Side-chain replacements in a nanobody against a Methylobacter LprI family protein

Target sequence: MLNHKYILTIFLLLTANFVQAEVSAPSFNCKKATTAVEKTICANDTLARLDRKLGEIWKGFIDASNNDTFISRLRQDQARWIKLRDKCKNDIDCISSAYQQRLAVLGADKKLSVFAGQYEKKDIGIMTVYPTGNKNYLISIQTADPEQGAWTCEITGTATENGNQLLVTVGSDHFTARSIDADTITIDPNTEAFKVAENNCGLNGGFFYTYRKIDWQVSR

Starting nanobody sequence: EVQLQESGGGLVQAGGSLRLSCAASGSISSGDAMGWYRQAPGKQREVVAVIFSNGYALYVDSVKGRFTISRDNAKNTVYLQMNSLKPEDTAVYYCNVIRKKSGGLGEWGKGTLVTVSS

Predicted structure:
Amino acid sequence: MLNHKYILTIFLLLTANFVQAEVSAPSFNCKKATTAVEKTICANDTLARLDRKLGEIWKGFIDASNNDTFISRLRQDQARWIKLRDKCKNDIDCISSAYQQRLAVLGADKKLSVFAGQYEKKDIGIMTVYPTGNKNYLISIQTADPEQGAWTCEITGTATENGNQLLVTVGSDHFTARSIDADTITIDPNTEAFKVAENNCGLNGGFFYTYRKIDWQVSR
Amino acid sequence: EVQLQESGGGLVQAGGSLRLSCAASGSISSGDAMGWYRQAPGKQREVVAVIFSNGYALYVDSVKGRFTISRDNAKNTVYLQMNSLKPEDTAVYYCNVIRKKSGGLGEWGKGTLVTVSS
Repeated sequence: MLNHKYILTIFLLLTANFVQAEVSAPSFNCKKATTAVEKTICANDTLARLDRKLGEIWKGFIDASNNDTFISRLRQDQARWIKLRDKCKNDIDCISSAYQQRLAVLGADKKLSVFAGQYEKKDIGIMTVYPTGNKNYLISIQTADPEQGAWTCEITGTATENGNQLLVTVGSDHFTARSIDADTITIDPNTEAFKVAENNCGLNGGFFYTYRKIDWQVSR
Repeated sequence: EVQLQESGGGLVQAGGSLRLSCAASGSISSGDAMGWYRQAPGKQREVVAVIFSNGYALYVDSVKGRFTISRDNAKNTVYLQMNSLKPEDTAVYYCNVIRKKSGGLGEWGKGTLVTVSS
């Protein structure tokens, strides 16, 4: 019995060395939390981690473009979602479900959309595909001349999904982006895509590349 | 018209660091990208790095991991932090604006000389 008590004491001391000291920080300042939802997130490590992950993905979409209309549409959609989330009050399961659904919608779950996410052509540029619902998207593409640094392309458009393709509208012009697999979108050069480049790129500029989906936390 | 003024060049030993600055004035669009370029003696001017107004940056392979381009949109200023400098980085360094659509590059400034000794 005495040896078992020393063993339990040693085990408790070892387990005390693994006790987590604090809740992970969410994407917002917990000292300024005012709503029931915000206070609940700040007190729950799992919810705080979900909020931080969503915040990083959201920051990735916002940082992908300097187009005011694109950014305004993203902010409006996020504000709509926050109002829905806040109906959860202090219900942990409600809040967790809202975050997991939101992460799925924003491209964390490839089964919901093969298109949504952020994509890169290494050393040339990025493409952002933001889902607006009902198989519709906002798209932003930024590329630069890798050889001479003499041109850029900046594409901002809306898109509609049809099978493995996005039909992208840019002003009065359009082009098609094609899913190769769950992580890869390609834009083939053709007459329609060249017209878009002519109006949105510097001389000899283009955006006709194969782009690979990136994890915002890992690449840049 | 855009006026570009580069500064921060000098003589440095291999392995050293320098920070270049480029102040842009005149009619500059906040949405334009900016770049750093260099011209070594007897060579053509080449791109070093490009930065978009949202801070997304691209680098040529020879400087990747050693150089960092950054910008301050409020001051219309672009910077190039150069670390682990090598003698082959010796050149006159220029910045420029990369205008959207068919506007192309702006007019070149005088540049700033960087000399890296072995």

The target was a lysozyme inhibitor LprI family protein from an unclassified Methylobacter, possibly a single domain of it. The site took in a helix end and loop around Asp63 to Asn66, the stretch from Asp123 to Ile126, and two strands joined by a loop from Gln142 to Glu154. Both chains are numbered sequentially, without an antibody numbering scheme. All structures and binding effects here came from prediction, and none from a laboratory test.

At the start, the binder's CDR2 lay across the strands and reached the helix end, while CDR3 and framework residues Tyr37 and Val47 met the target around Gln148 to Glu154. Each trial was compared with the working design, the best one up to that point.

Trial 1 changed Ile98 to Trp in CDR3, and the predicted affinity fell sharply. Isoleucine had rested against target Trp151 and Thr152, but the variant could not be placed with confidence. The larger ring may not have fitted this arrangement, and it was dropped.

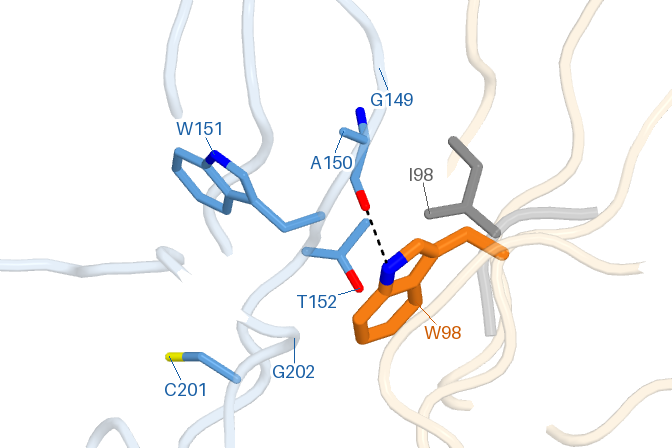
Ile98 to Trp near target Gly149 to Thr152, with the old side chain gray, the new one orange and target residues blue. The close-ups each come from a single predicted structure, whose polar contacts are dashed; some don't hold up in repeat predictions, and the text doesn't count them.

In trial 2 the binder was altered by Gly31 to Arg in CDR1 and Ser102 to Tyr in CDR3. Its modelled grip tightened. Gly31 had grazed target Asn66 and Glu154, and arginine grazed only Glu154. Ser102 had brushed target Gly202 and Leu203, whereas tyrosine made no lasting contact. These contacts did not explain the gain. Both replacements entered the working design.

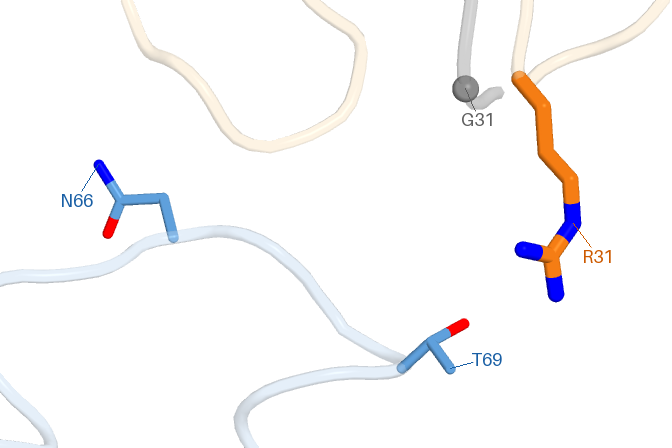
Gly31 to Arg near target Asn66 and Thr69.

The Phe52 to Met variant of trial 3 was expected to bind worse. In CDR2, the phenyl ring had covered target Gln142, Thr143, Ala144, Thr152 and Glu154. Methionine kept the first three and lost the other two, suggesting that a broad, flat ring spanned both strands better than a flexible chain. Phe52 stayed.

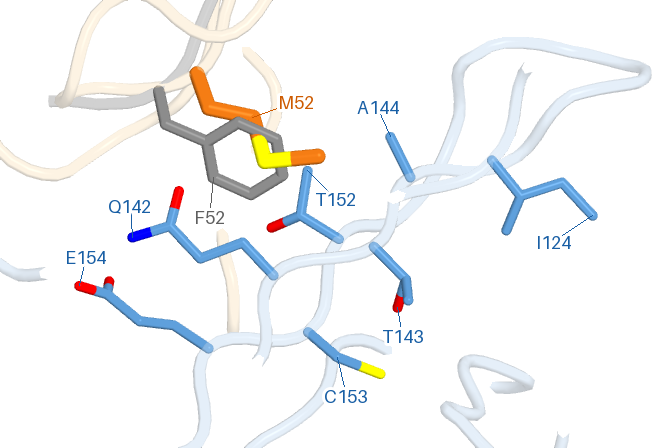
Phe52 to Met beside target Gln142 to Ala144 and Thr152 to Glu154.

Trial 4, Leu58 to Arg in CDR2, gave a predicted loss of affinity. Leucine had packed against target Asp123, Ile124 and Ala144. Arginine hydrogen-bonded to the backbone of Asp123 and Asp145 but left Ile124, and binder Tyr56 lost touch with target Gly125. The new bonds apparently did not repay the lost nonpolar packing, so leucine was kept.

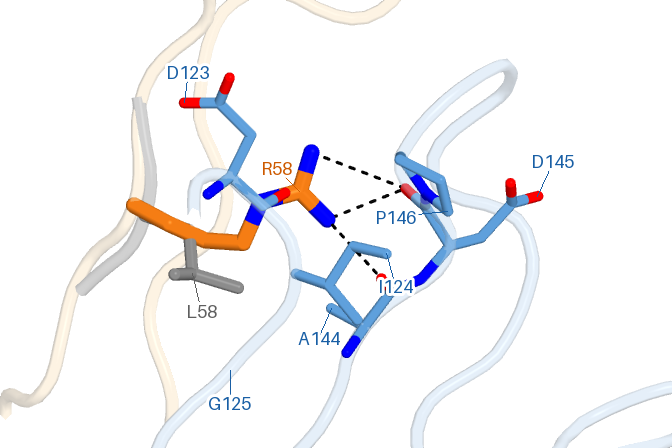
Leu58 to Arg among target Asp123 to Gly125 and Ala144 to Pro146.

Trial 5 altered the binder by Tyr56 to Leu in CDR2, with Ile98 to Trp and Gly106 to Ser in CDR3. Its computed grip became much tighter, and the pose shifted. Tyr56 had lain on target Gly125 and Ile126, while leucine lay on Ala64 and Ile126. Trp98 kept the isoleucine's contacts with target Trp151 and Thr152 and added packing and a hydrogen bond at the Gly149 backbone. Ser106 bonded to that backbone too, where glycine had made no steady contact.

The framework moved along the same target loop. Binder Tyr37 traded its hydrogen bond to Gly149 for one to the Asp145 backbone and met Glu147, while binder Val47 left Gln148 and Gly149 for a backbone bond with Pro146. Since Trp98 alone had fared badly in trial 1, its value seemed to depend on the surrounding replacements. All three were carried forward.

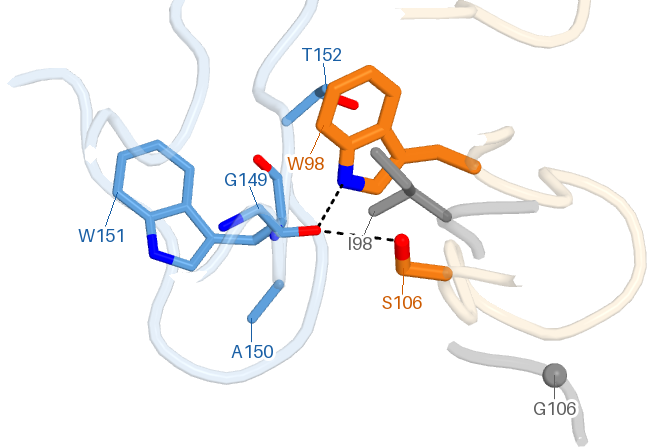
Ile98 to Trp and Gly106 to Ser beside target Gly149 to Thr152.

The Asn54 to Ala variant of trial 6, in CDR2, was predicted to bind better. Asparagine had touched target Ala64 and hydrogen-bonded to its backbone. Alanine instead nestled against Asp63, Ser65 and Asn66, and binder Leu56 gained packing and a backbone-to-backbone bond with target Asp63. The smaller side chain probably let CDR2 settle closer to the helix end. Ala54 joined the working design.

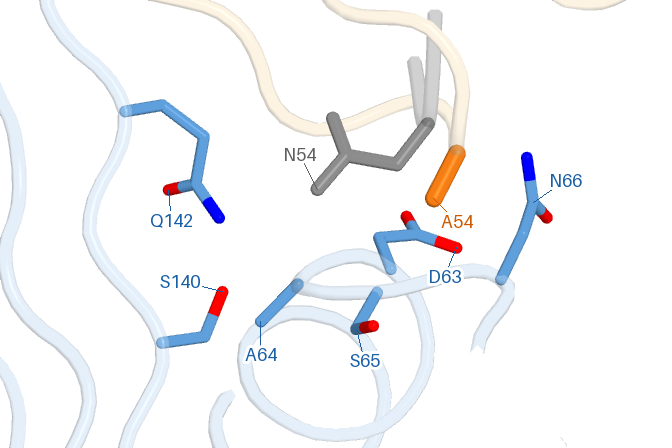
Asn54 to Ala near target Asp63 to Asn66 and Gln142.

Trial 7 combined Phe52 to Trp, Gly55 to Pro and Leu58 to Phe, all in CDR2, for a large predicted loss of affinity. Trp52 gained a hydrogen bond to target Glu154 but lost Ala144 and Thr152. Pro55 pressed on target Asp63, which glycine had only skimmed, and Phe58 covered Asp123 to Ile126 as leucine had. Two salt bridges appeared elsewhere, while binder Arg45 lost its bond to the target Gln148 backbone. Extra bulk or a stiffer turn could have been responsible. None was kept.

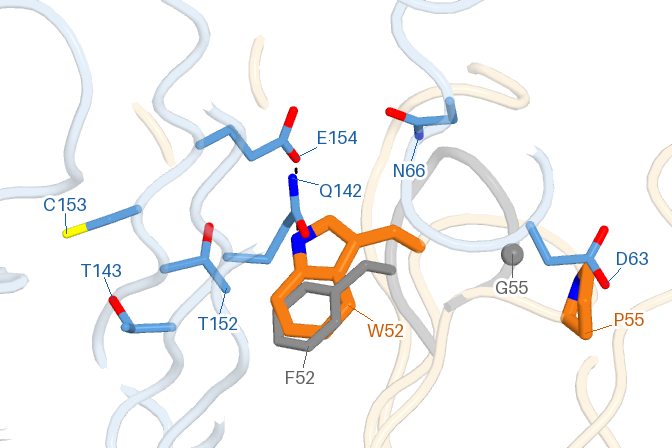
Phe52 to Trp and Gly55 to Pro near target Asp63, Gln142, Thr152 and Glu154.

In trial 8 the binder was altered by Leu56 to Ile and Asn96 to Phe, the latter in CDR3. Its modelled grip loosened greatly, and no reliable pose emerged. Leu56 had fitted against target Gly60, Asp63 and Ile126, and Asn96 had just reached target Gly149. Either branching next to the backbone at 56 or a bulky ring at 96 might have spoiled the fit. The pair was discarded.

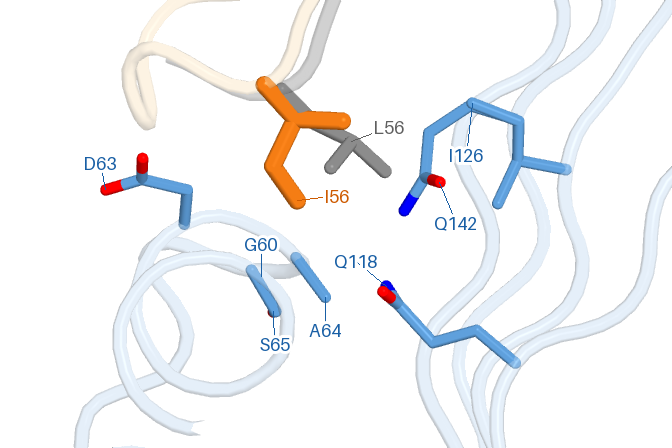
Leu56 to Ile, laid onto the earlier pose, near target Gly60, Asp63 and Ile126.

The variant of trial 9, with Ala54 to Pro and Leu58 to Ile, was expected to bind far worse. Proline lost the alanine's contacts with target Asp63, Ser65 and Asn66, and isoleucine kept Ile124 to Ile126 but not Asp123. Binder Arg31 and Ser53 found new hydrogen bonds, but Phe52 came off target Thr152 and Glu154, and Ser53 lost its backbone bond to target Asn66. Proline may have distorted the turn, though it was not tested alone. The working design stood.

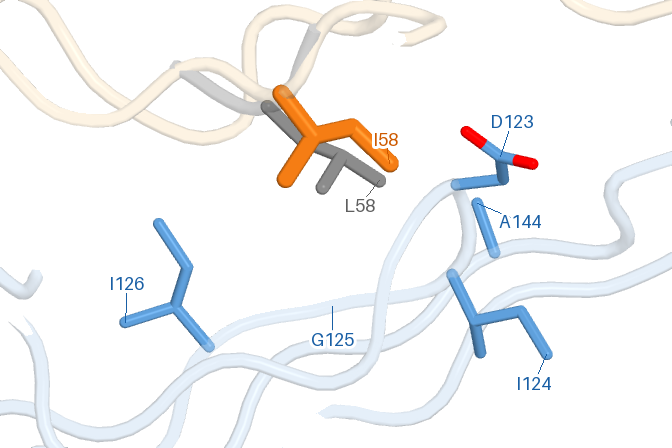
Leu58 to Ile beside target Asp123 to Ile126 and Ala144.

Trial 10 returned Trp98 to Ile, and the predicted affinity dropped steeply. Isoleucine still packed on target Gly149, Trp151 and Thr152, but had no ring NH to donate to the Gly149 backbone. Despite some new contacts elsewhere, binder Tyr37 lost target Asp145 and Glu147, and Arg45 lost target Gln148. This single change showed that tryptophan mattered in this background, probably by holding the target loop against the framework. Trp98 stayed.

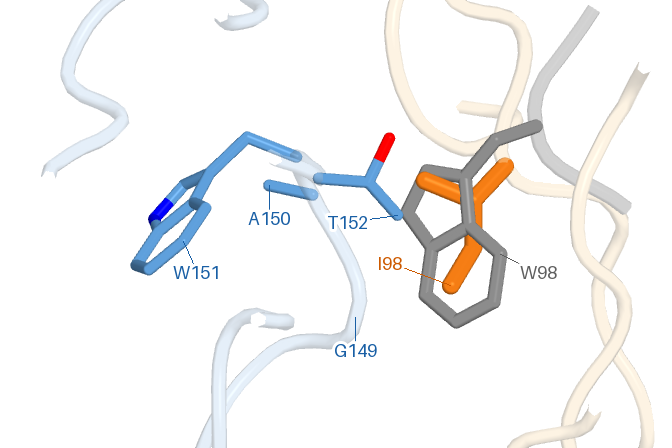
Trp98 to Ile beside target Gly149 to Thr152.

Trial 11 altered the binder by Ala54 to Ser, Leu56 to His and Leu58 to Gln. Its computed grip was much loosened, with no dependable pose. Three nonpolar side chains that had lined target Asp63 to Asn66 and Asp123 to Ile126 became polar at once, and burying them was plausibly costly. All were dropped.

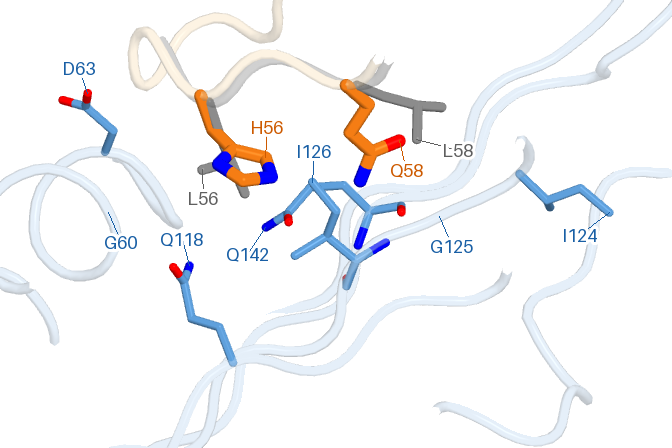
Leu56 to His and Leu58 to Gln, laid onto the earlier pose, near target Asp63 and Ile124 to Ile126.

The Phe52 to His variant of trial 12 was predicted to bind far worse, and its placement was uncertain. Histidine kept a flat ring, but a smaller and more polar one, which presumably could not replace phenylalanine's packing across the two target strands. It was not adopted.

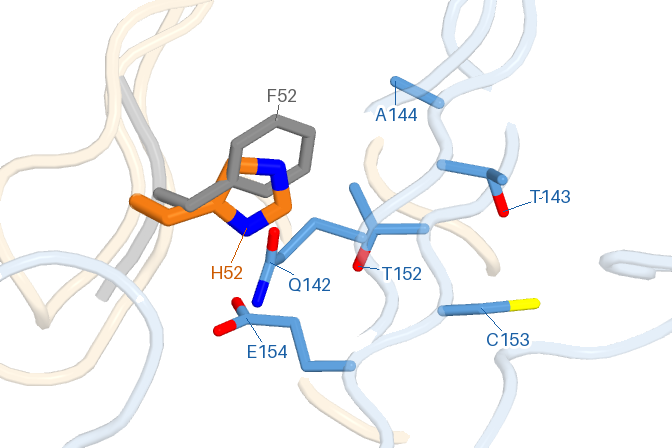
Phe52 to His, laid onto the earlier pose, over target Gln142 to Ala144 and Thr152 to Glu154.

Trial 13 made Ala33 to Gln in CDR1, with Val50 to Gln and Leu56 to Gln in CDR2, and gave a large predicted loss of affinity. No convincing pose was found. Ala33 had sat at the edge of target Thr152 and Glu154, Val50 on Ala144, and Leu56 between the helix and Ile126. Long amide side chains may have been too large or too polar there, and none was retained.

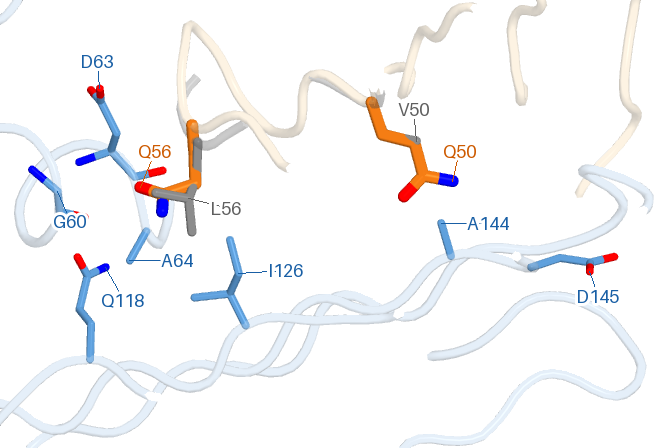
Leu56 to Gln and Val50 to Gln, laid onto the earlier pose, near target Asp63, Ile126 and Ala144.

In trial 14 the binder was altered by Phe52 to Gln and Leu56 to Gln. Its modelled grip weakened greatly, leaving no trustworthy pose. Removing nonpolar packing from both the target's strands and its helix end was a likely cause, though the two effects could not be separated. Neither replacement was kept.

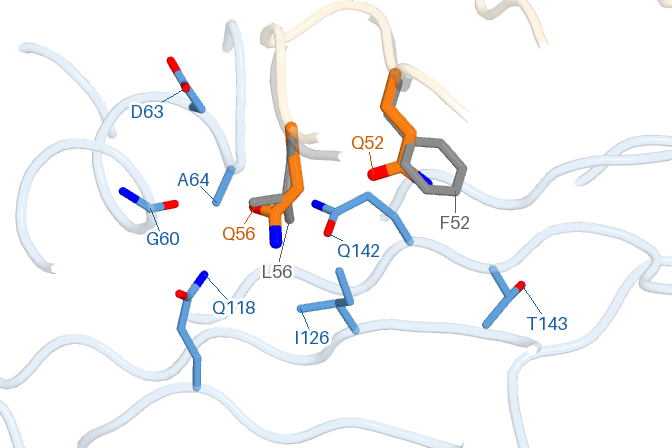
Phe52 to Gln and Leu56 to Gln, laid onto the earlier pose, near target Asp63, Ile126 and Gln142.

The variant of trial 15, with Phe52 to Asn and Ser53 to Tyr, was expected to bind far worse and could not be positioned reliably. Ser53 had bonded to target Asn66 and Glu154 through its backbone, and to Glu154 through its hydroxyl. Tyrosine may have crowded that spot, while asparagine offered little of the ring's packing surface. Both were set aside.

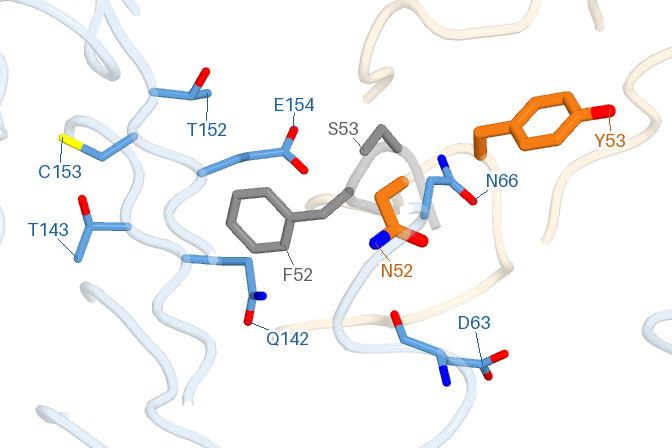
Phe52 to Asn and Ser53 to Tyr, laid onto the earlier pose, near target Asn66, Gln142, Thr152 and Glu154.

The best design overall came from trial 6 and carried Arg31, Ala54, Leu56, Trp98, Tyr102 and Ser106. It was predicted to bind far better than the start, with a confidently modelled interface.

Final nanobody sequence: EVQLQESGGGLVQAGGSLRLSCAASGSISSRDAMGWYRQAPGKQREVVAVIFSAGLALYVDSVKGRFTISRDNAKNTVYLQMNSLKPEDTAVYYCNVWRKKYGGLSEWGKGTLVTVSS

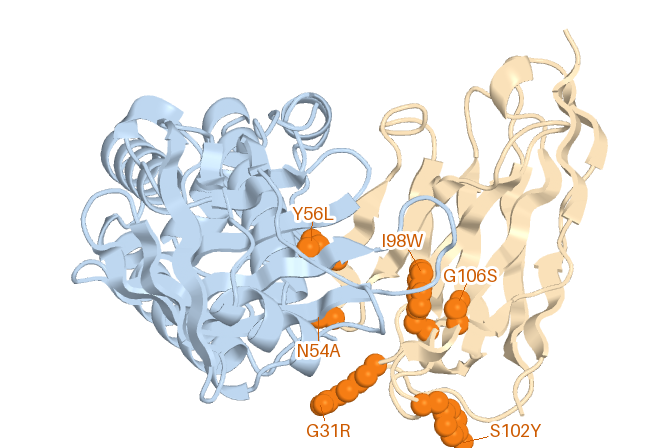
The final complex, with the target pale blue, the binder pale orange and side chains that differ from the start as orange spheres.

Against this target, the predictions favored a closely fitted, mostly nonpolar CDR2. They preferred phenylalanine at binder position 52 across the two strands, a small alanine at 54 beside the helix end, and leucine at 58 over target Asp123 to Ile126. Leu56 and Ser53 also sat in the interface, though neither was varied alone. The target's Asp145 to Gly149 loop offered backbone hydrogen bonds to binder Tyr37, Arg45, Val47, Trp98 and Ser106, with tryptophan favored at 98 only in the company of the other replacements.

The predictions argued against a flexible or polar side chain at 52 and against arginine at 58. Prolines, added bulk and multiple polar replacements in CDR2 also fared badly, but only combinations were tested. Extra hydrogen bonds or salt bridges did not rescue variants that gave up existing packing.